# A nanobody against an eel chemokine-like protein

The starting design was a 121-residue nanobody set against a chemokine interleukin-8-like domain-containing protein from eels (Anguilliformes). All structures and outcomes here are computed predictions, not laboratory measurements.

Target sequence: MHNIWKCTMLVILLACGITAQLSKLRRPNKGTISCCQSVSKMPITYGVTGYKQQKANGRCVDAIIFYTEKGEVCSHPEAHWVKKKMNEVPMIP

Starting nanobody: QVQLQESGGGLVQAGGSLRLSCTYSGQTSSIAGLGWFRQAPGKERETVATIDTVADSTQYADAVKGRFTISRDNAKDTVYLEMNSLKPEDTAVYYCASLGDDNPEYTFTNWGQGTQVTVSS

Predicted complex (target, then binder):
Amino acid sequence: MHNIWKCTMLVILLACGITAQLSKLRRPNKGTISCCQSVSKMPITYGVTGYKQQKANGRCVDAIIFYTEKGEVCSHPEAHWVKKKMNEVPMIP
Amino acid sequence: QVQLQESGGGLVQAGGSLRLSCTYSGQTSSIAGLGWFRQAPGKERETVATIDTVADSTQYADAVKGRFTISRDNAKDTVYLEMNSLKPEDTAVYYCASLGDDNPEYTFTNWGQGTQVTVSS
Repeated sequence: MHNIWKCTMLVILLACGITAQLSKLRRPNKGTISCCQSVSKMPITYGVTGYKQQKANGRCVDAIIFYTEKGEVCSHPEAHWVKKKMNEVPMIP
Repeated sequence: QVQLQESGGGLVQAGGSLRLSCTYSGQTSSIAGLGWFRQAPGKERETVATIDTVADSTQYADAVKGRFTISRDNAKDTVYLEMNSLKPEDTAVYYCASLGDDNPEYTFTNWGQGTQVTVSS
């Protein structure tokens, strides 16, 4: 009984991957991006190793680019979680 | 905080259509995502559709793809669920919810009171 529940909770974290995938409206960019042309306020719930800042220029927008275990993620500079995460990981030049 | 109010629920025949509305107010600039959820009697609440408020990307549960559409009107602080080709199994209480930009998890924490949708066979 407890193992079924915990397996459901752990499989729900992976297969709450279904709910989390539905709740993760924004996917990390696959491969290298030249710049962020759009951003999201959605949180990153997986490992983050650093960030860089992008200033608006042409079609590129103001963004915080997080380096994550799933790729680069274009984040809104004004989101509260983003400001907090920037204090937790190094800026990468 | 964010307040949410659903409207537009009711009784509809199978094959029919219904549009739900949800107005949101309060600290709306802190909203990262909005969603529609539903709970049928004796069942767990499930995700129906979600939308990113900046990127406008959407996701849908498999059971509703091609039949339901989430959209929003930012000028009216309103998110919609347009429901077409309704089936009796779509009968549930539908909830609007928001995900805040200070939430470190994909957890919708602000909820409306719900609106009943009943699809008769």

Residues are numbered sequentially along each chain, not by an antibody scheme. The nanobody sat mainly on the target's loop around Lys41 and Met42 and its helical residues His80 and Trp81. In CDR1, the backbone of Ser29 hydrogen-bonded to Lys41, while Ala32 rested against Lys41 and Met42. In CDR2, Asp52 hydrogen-bonded to the target's Ser40, Val54 lay against its Val39, Lys41 and His76, and Ser57 and Gln59 bonded to its backbone at Leu25 and Lys24. From CDR3, Leu99 and Tyr106 touched Met42, and Asp101 engaged His80 and Trp81.

## Round 1: Positions 101 and 106

Asparagine in place of Asp101, with leucine in place of Tyr106, was predicted to be strongly deleterious. Asp101 had hydrogen-bonded to the target's His80 and the backbone of Trp81, while Tyr106 had covered its Met42, Pro43 and Thr45. The variant had no reliable placement. Losing the negative charge beside the target's Lys41 may have mattered, but both mutations came together.

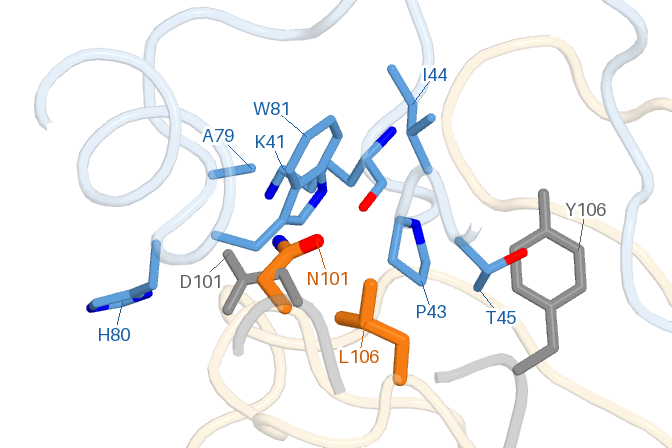
Asn101 and Leu106 overlaid on the earlier pose near the target's Lys41, Pro43 and His80, with old side chains gray, new ones orange and target residues blue. Throughout, dashed lines are the polar contacts of just the one model drawn; the description keeps to bonds found in a majority of the models.

## Round 2: Positions 30 and 53

With phenylalanine in place of Ser30 and valine in place of Thr53, predicted affinity rose. Ser30 had lacked a steady partner, whereas Phe30 lay against the target's His80, a plausible gain from pairing two aromatic rings. Position 53 made no lasting contact before or after, though an indirect contribution remained possible. The binder's Asp101 also gained a salt bridge to the target's Lys41, and Tyr106 stopped packing against Thr45. This variant became the running best.

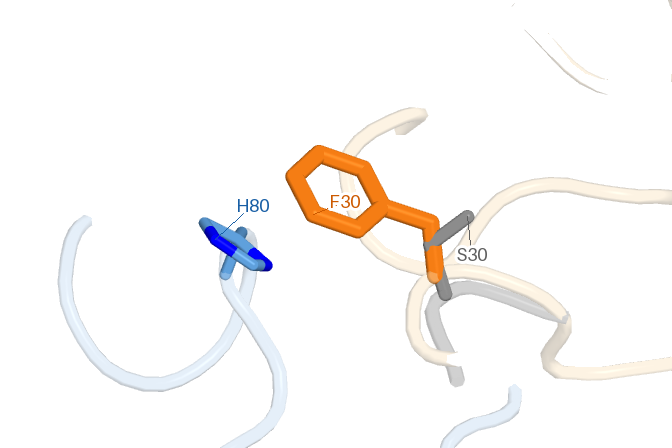
Phenylalanine in place of Ser30, with the target's His80.

## Round 3: Positions 30 and 104

Serine in place of Phe30, alongside arginine in place of Pro104, was predicted to destabilize the complex severely. No dependable arrangement emerged. The ring against the target's His80 was gone, yet the starting design had docked with serine there. That cast suspicion on removing Pro104, which only grazed target residues 43 to 45 but may have stiffened CDR3.

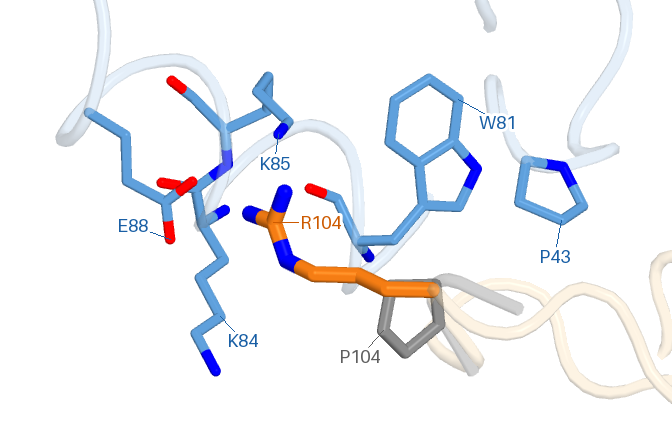
Arg104 overlaid on the earlier pose near the target's Pro43, Trp81, Lys84 and Lys85.

## Round 4: Positions 99 and 103

Alanine in place of Leu99 and histidine in place of Asn103 were together computed to be highly unfavorable. Leu99 had nestled against the target's Met42 and Pro43, while Asn103 merely brushed Pro43. The variant's position was left uncertain, perhaps because alanine was too short to cover that nonpolar patch, although the histidine could also have contributed.

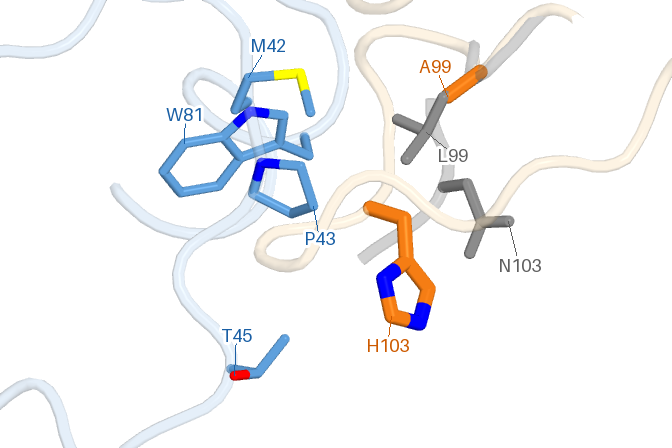
Ala99 and His103 overlaid on the earlier pose near the target's Met42 and Pro43.

## Round 5: Positions 29 and 99

Threonine in place of Ser29, paired with tyrosine in place of Leu99, was expected to reduce affinity sharply. No clear binding mode remained. Ser29 had bonded to the target's Lys41 through its backbone, which threonine could in principle also do. A rigid ring may have fitted Met42 and Pro43 less well than leucine had.

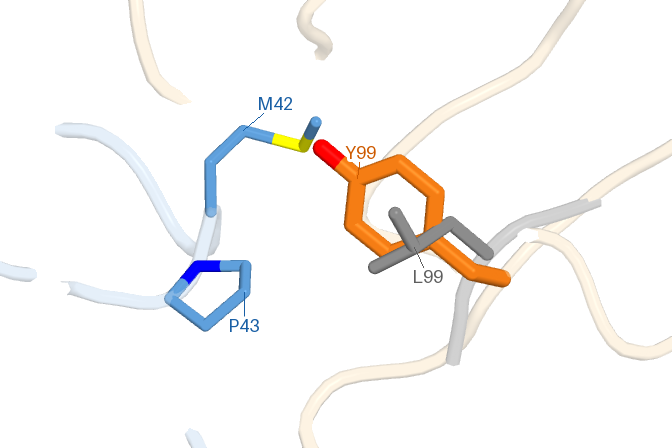
Tyr99 overlaid on the earlier pose beside the target's Met42 and Pro43.

## Round 6: Positions 56 and 106

Arginine in place of Asp56, with glycine in place of Tyr106, was predicted to be beneficial. Neither residue at 56 held a steady contact, and Gly106 only skimmed the target's Pro43 and Thr45, where tyrosine had packed against Met42 and Pro43. The binder's Asp101 gained a hydrogen bond to the backbone of the target's His80 but lost its salt bridge to Lys41. These contacts did not clearly explain the gain, though the tyrosine was evidently dispensable here. Both mutations joined the running best.

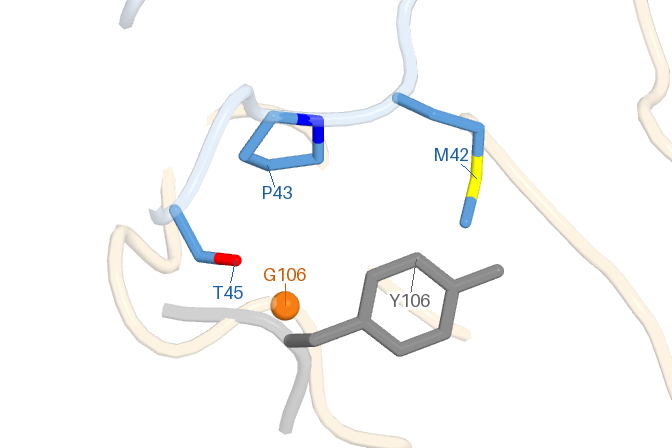
Glycine in place of Tyr106, with the target's Met42, Pro43 and Thr45.

## Round 7: Positions 30 and 101

Predicted affinity for asparagine in place of Phe30 and tryptophan in place of Asp101 fell steeply. Both original residues had met the target's His80, one with a ring and the other through hydrogen bonds, and the variant could not be placed with confidence. A bulky indole probably could not reproduce the compact polar fit of aspartate.

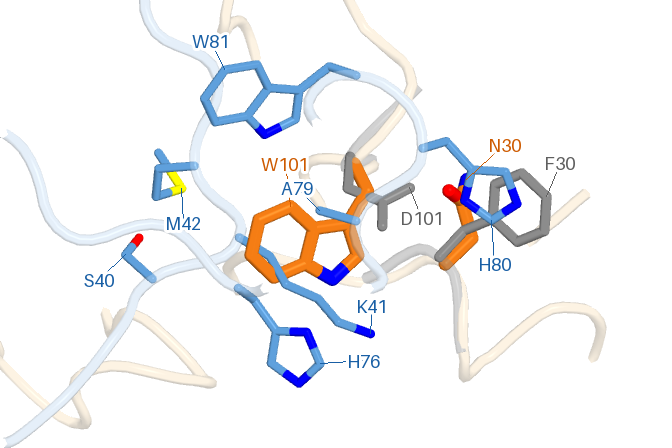
Asn30 and Trp101 overlaid on the earlier pose near the target's Lys41, His80 and Trp81.

## Round 8: Positions 29 and 99

The combination of tryptophan in place of Ser29 and tyrosine in place of Leu99 was computed to be very unfavorable. Ser29's bond to the target's Lys41 and Leu99's packing against Met42 and Pro43 gave way to an unresolved interface. Tyr99 had now fared badly with two different partners, which implicated it without isolating it.

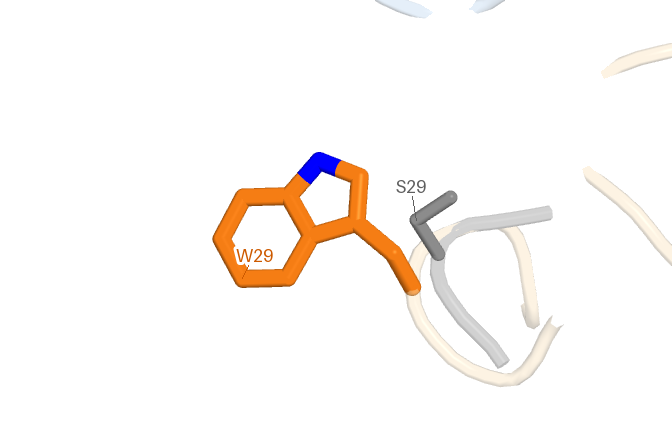
Trp29 overlaid on the earlier pose, with no target residue close enough to draw.

## Round 9: Positions 32 and 100

Valine in place of Ala32 and serine in place of Gly100 were predicted to destabilize the complex greatly. Ala32 had fitted against the target's Lys41 and Met42, while Gly100 had scarcely reached Pro43. No credible pose was found. Valine's branched side chain may have crowded a space suited to a methyl group.

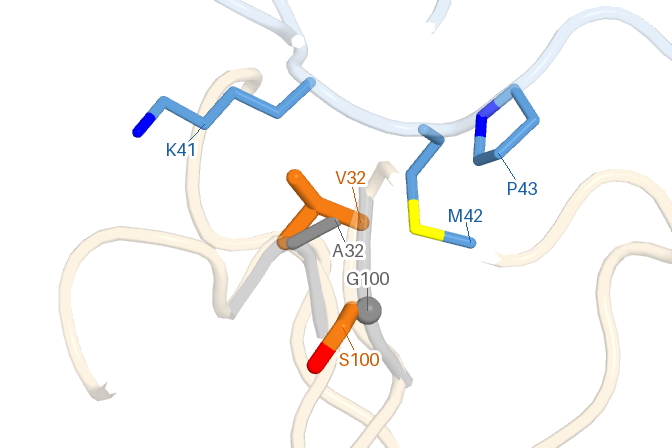
Val32 and Ser100 overlaid on the earlier pose near the target's Lys41, Met42 and Pro43.

## Round 10: Positions 101 and 106

Glycine in place of Asp101, together with arginine in place of Gly106, was expected to reduce affinity drastically. The variant lacked a settled orientation. Glycine removed the side chain that had bonded to the target's His80 and may have loosened the backbone pairing with Trp81. Arginine also added bulk where Gly106 had lightly touched Pro43 and Thr45.

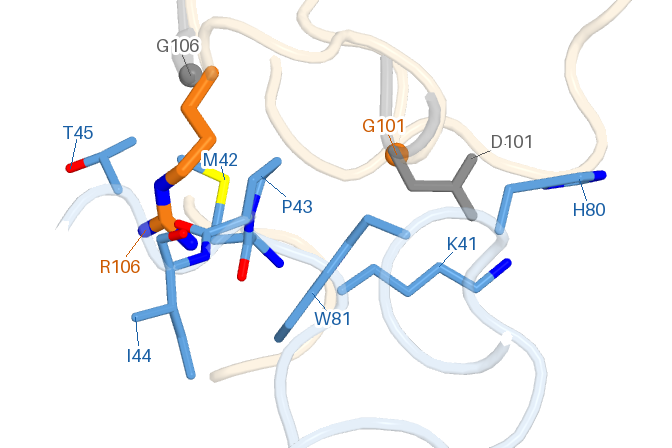
Gly101 and Arg106 overlaid on the earlier pose near the target's Pro43, Thr45, His80 and Trp81.

## Round 11: Positions 52 and 101

Glutamate in place of Asp52, with asparagine in place of Asp101, was predicted to be markedly deleterious. Both mutations were conservative, yet no trustworthy complex resulted. Glutamate's extra methylene may have spoiled the hydrogen bond to the target's Ser40. Asparagine kept roughly aspartate's shape but exchanged an acceptor oxygen for a donor group, possibly mismatching the target's His80.

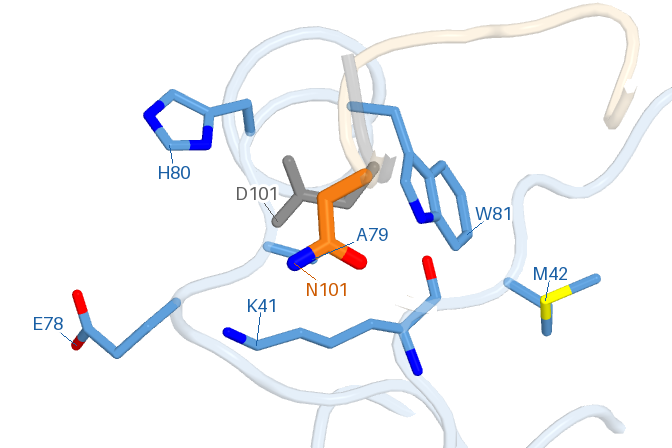
Asn101 overlaid on the earlier pose near the target's Lys41, His80 and Trp81.

## Round 12: Positions 32 and 101

With valine in place of Ala32 and threonine in place of Asp101, predicted affinity dropped far below that of the running best. The docking became indeterminate. Both original residues had lain against the target's Lys41, and both replacements branch close to the backbone, which could have crowded it. Threonine also lacked the carboxylate that had served His80.

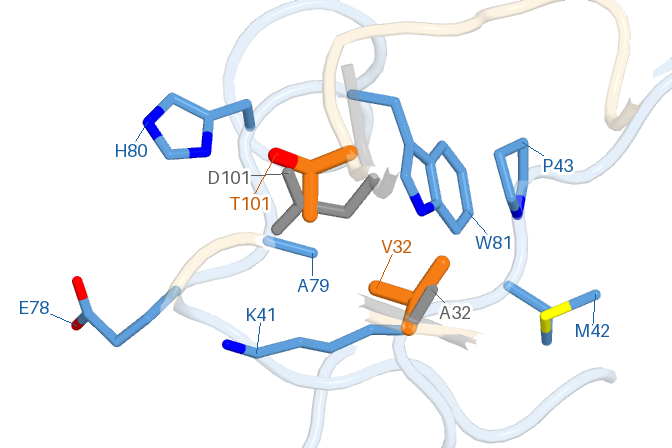
Val32 and Thr101 overlaid on the earlier pose near the target's Lys41, Met42 and His80.

## Round 13: Positions 32 and 99

Phenylalanine in place of Ala32, plus methionine in place of Leu99, was computed to be strongly unfavorable. Both positions had bordered the target's Met42, and the variant found no convincing fit. The new side chains were still nonpolar, suggesting that size and shape mattered here as well as hydrophobicity.

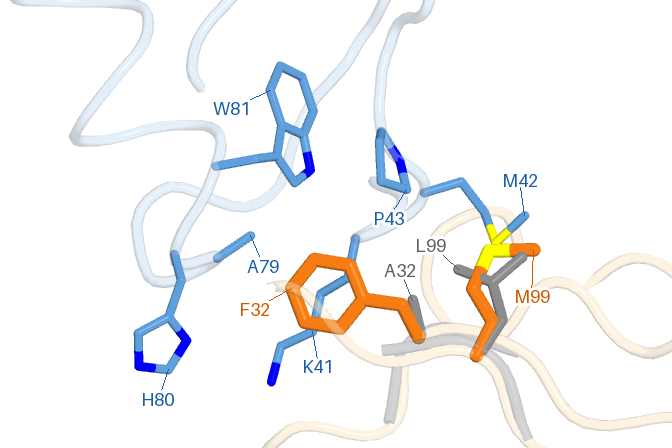
Phe32 and Met99 overlaid on the earlier pose near the target's Lys41, Met42 and Pro43.

## Round 14: Positions 54 and 100

Serine in place of Val54 and arginine in place of Gly100 were expected to enhance affinity. Val54 had pressed against the target's Val39, Lys41 and His76, whereas Ser54 only brushed these and Ser40. Arg100, like the glycine, hardly met Pro43. The pose shifted, perhaps because the smaller serine let CDR2 settle differently, but neither mutation could be credited alone. Both were carried forward.

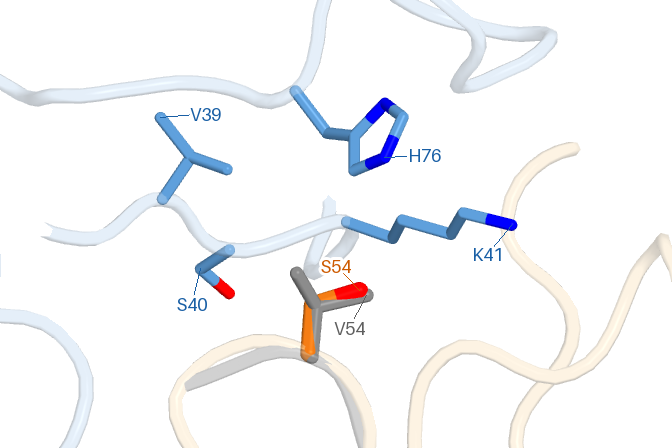
Serine in place of Val54 near the target's Val39, Ser40, Lys41 and His76, with the old binder overlaid on the new pose.

## Round 15: Positions 30 and 32

Proline in place of Phe30 and tryptophan in place of Ala32 were predicted to be severely deleterious. No well-defined interface survived. Proline removed the aromatic contact with the target's His80 and constrained the CDR1 backbone, while tryptophan probably overfilled the space beside Lys41 and Met42.

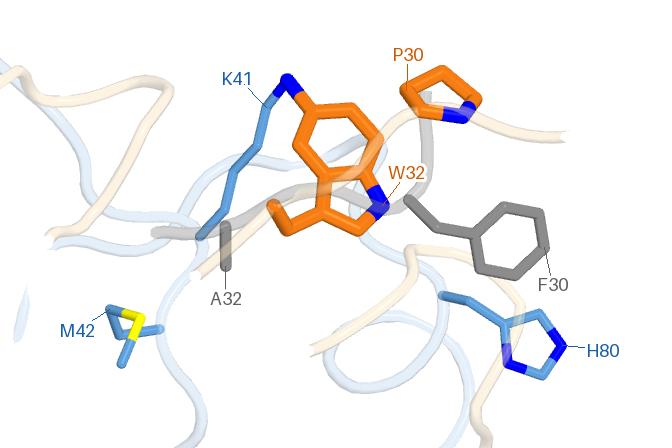
Pro30 and Trp32, with the target's Lys41, Met42 and His80.

## Round 16: Positions 29 and 105

For valine in place of Ser29 and tryptophan in place of Glu105, predicted affinity fell. The binder still docked, but in a shifted pose. Val29 only grazed the target's Lys41, without serine's backbone hydrogen bond, which may account for the decline. Trp105, like the glutamate, made only glancing contact with the target's Thr45.

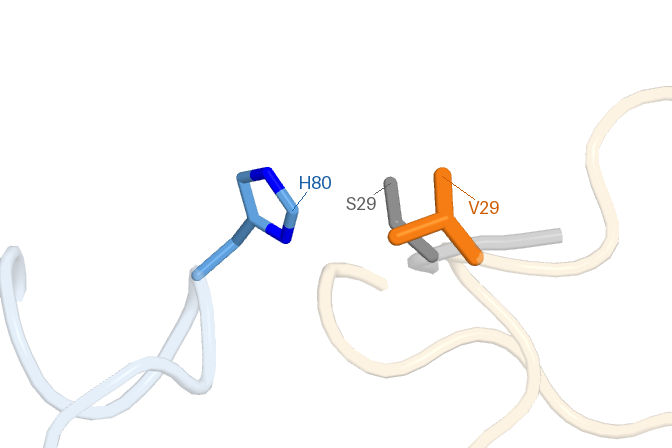
Valine in place of Ser29, with the target's His80.

## What the predictions favor

The overall best design came from round 14, with predicted affinity far above the start and a confidently modelled interface. It carried Phe30, Val53, Ser54, Arg56, Arg100 and Gly106.

Final nanobody: QVQLQESGGGLVQAGGSLRLSCTYSGQTSFIAGLGWFRQAPGKERETVATIDVSARSTQYADAVKGRFTISRDNAKDTVYLEMNSLKPEDTAVYYCASLRDDNPEGTFTNWGQGTQVTVSS

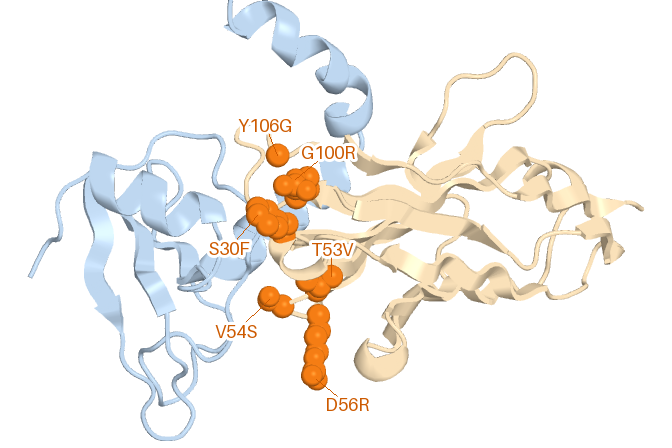
The final complex, with the target pale blue, the binder pale orange and side chains that differ from the start as orange spheres.

The predictions favor a close fit around the target's residues 39 to 43 and its His80 and Trp81. On the binder, that means aspartate at 101 to bond with His80 and pair backbones with Trp81, and an aromatic ring at 30 against His80. It means a small alanine at 32 against Lys41 and Met42, and leucine at 99 over Met42 and Pro43. Aspartate at 52 bonds to Ser40, and the backbones of Ser29 and Ala55 bond to Lys41 and Val39. The binder's Phe108 adds nonpolar contact with the target's Ile18.

Because mutations came in pairs, these preferences are inferences. The predictions argue against replacing Asp101, even with asparagine, enlarging Ala32 or reshaping Leu99, and more tentatively against altering Ser29, Asp52 or Pro104. They leave more room at positions 53, 54, 56, 100 and 106, where the favored residues touched the target lightly or had no steady contact.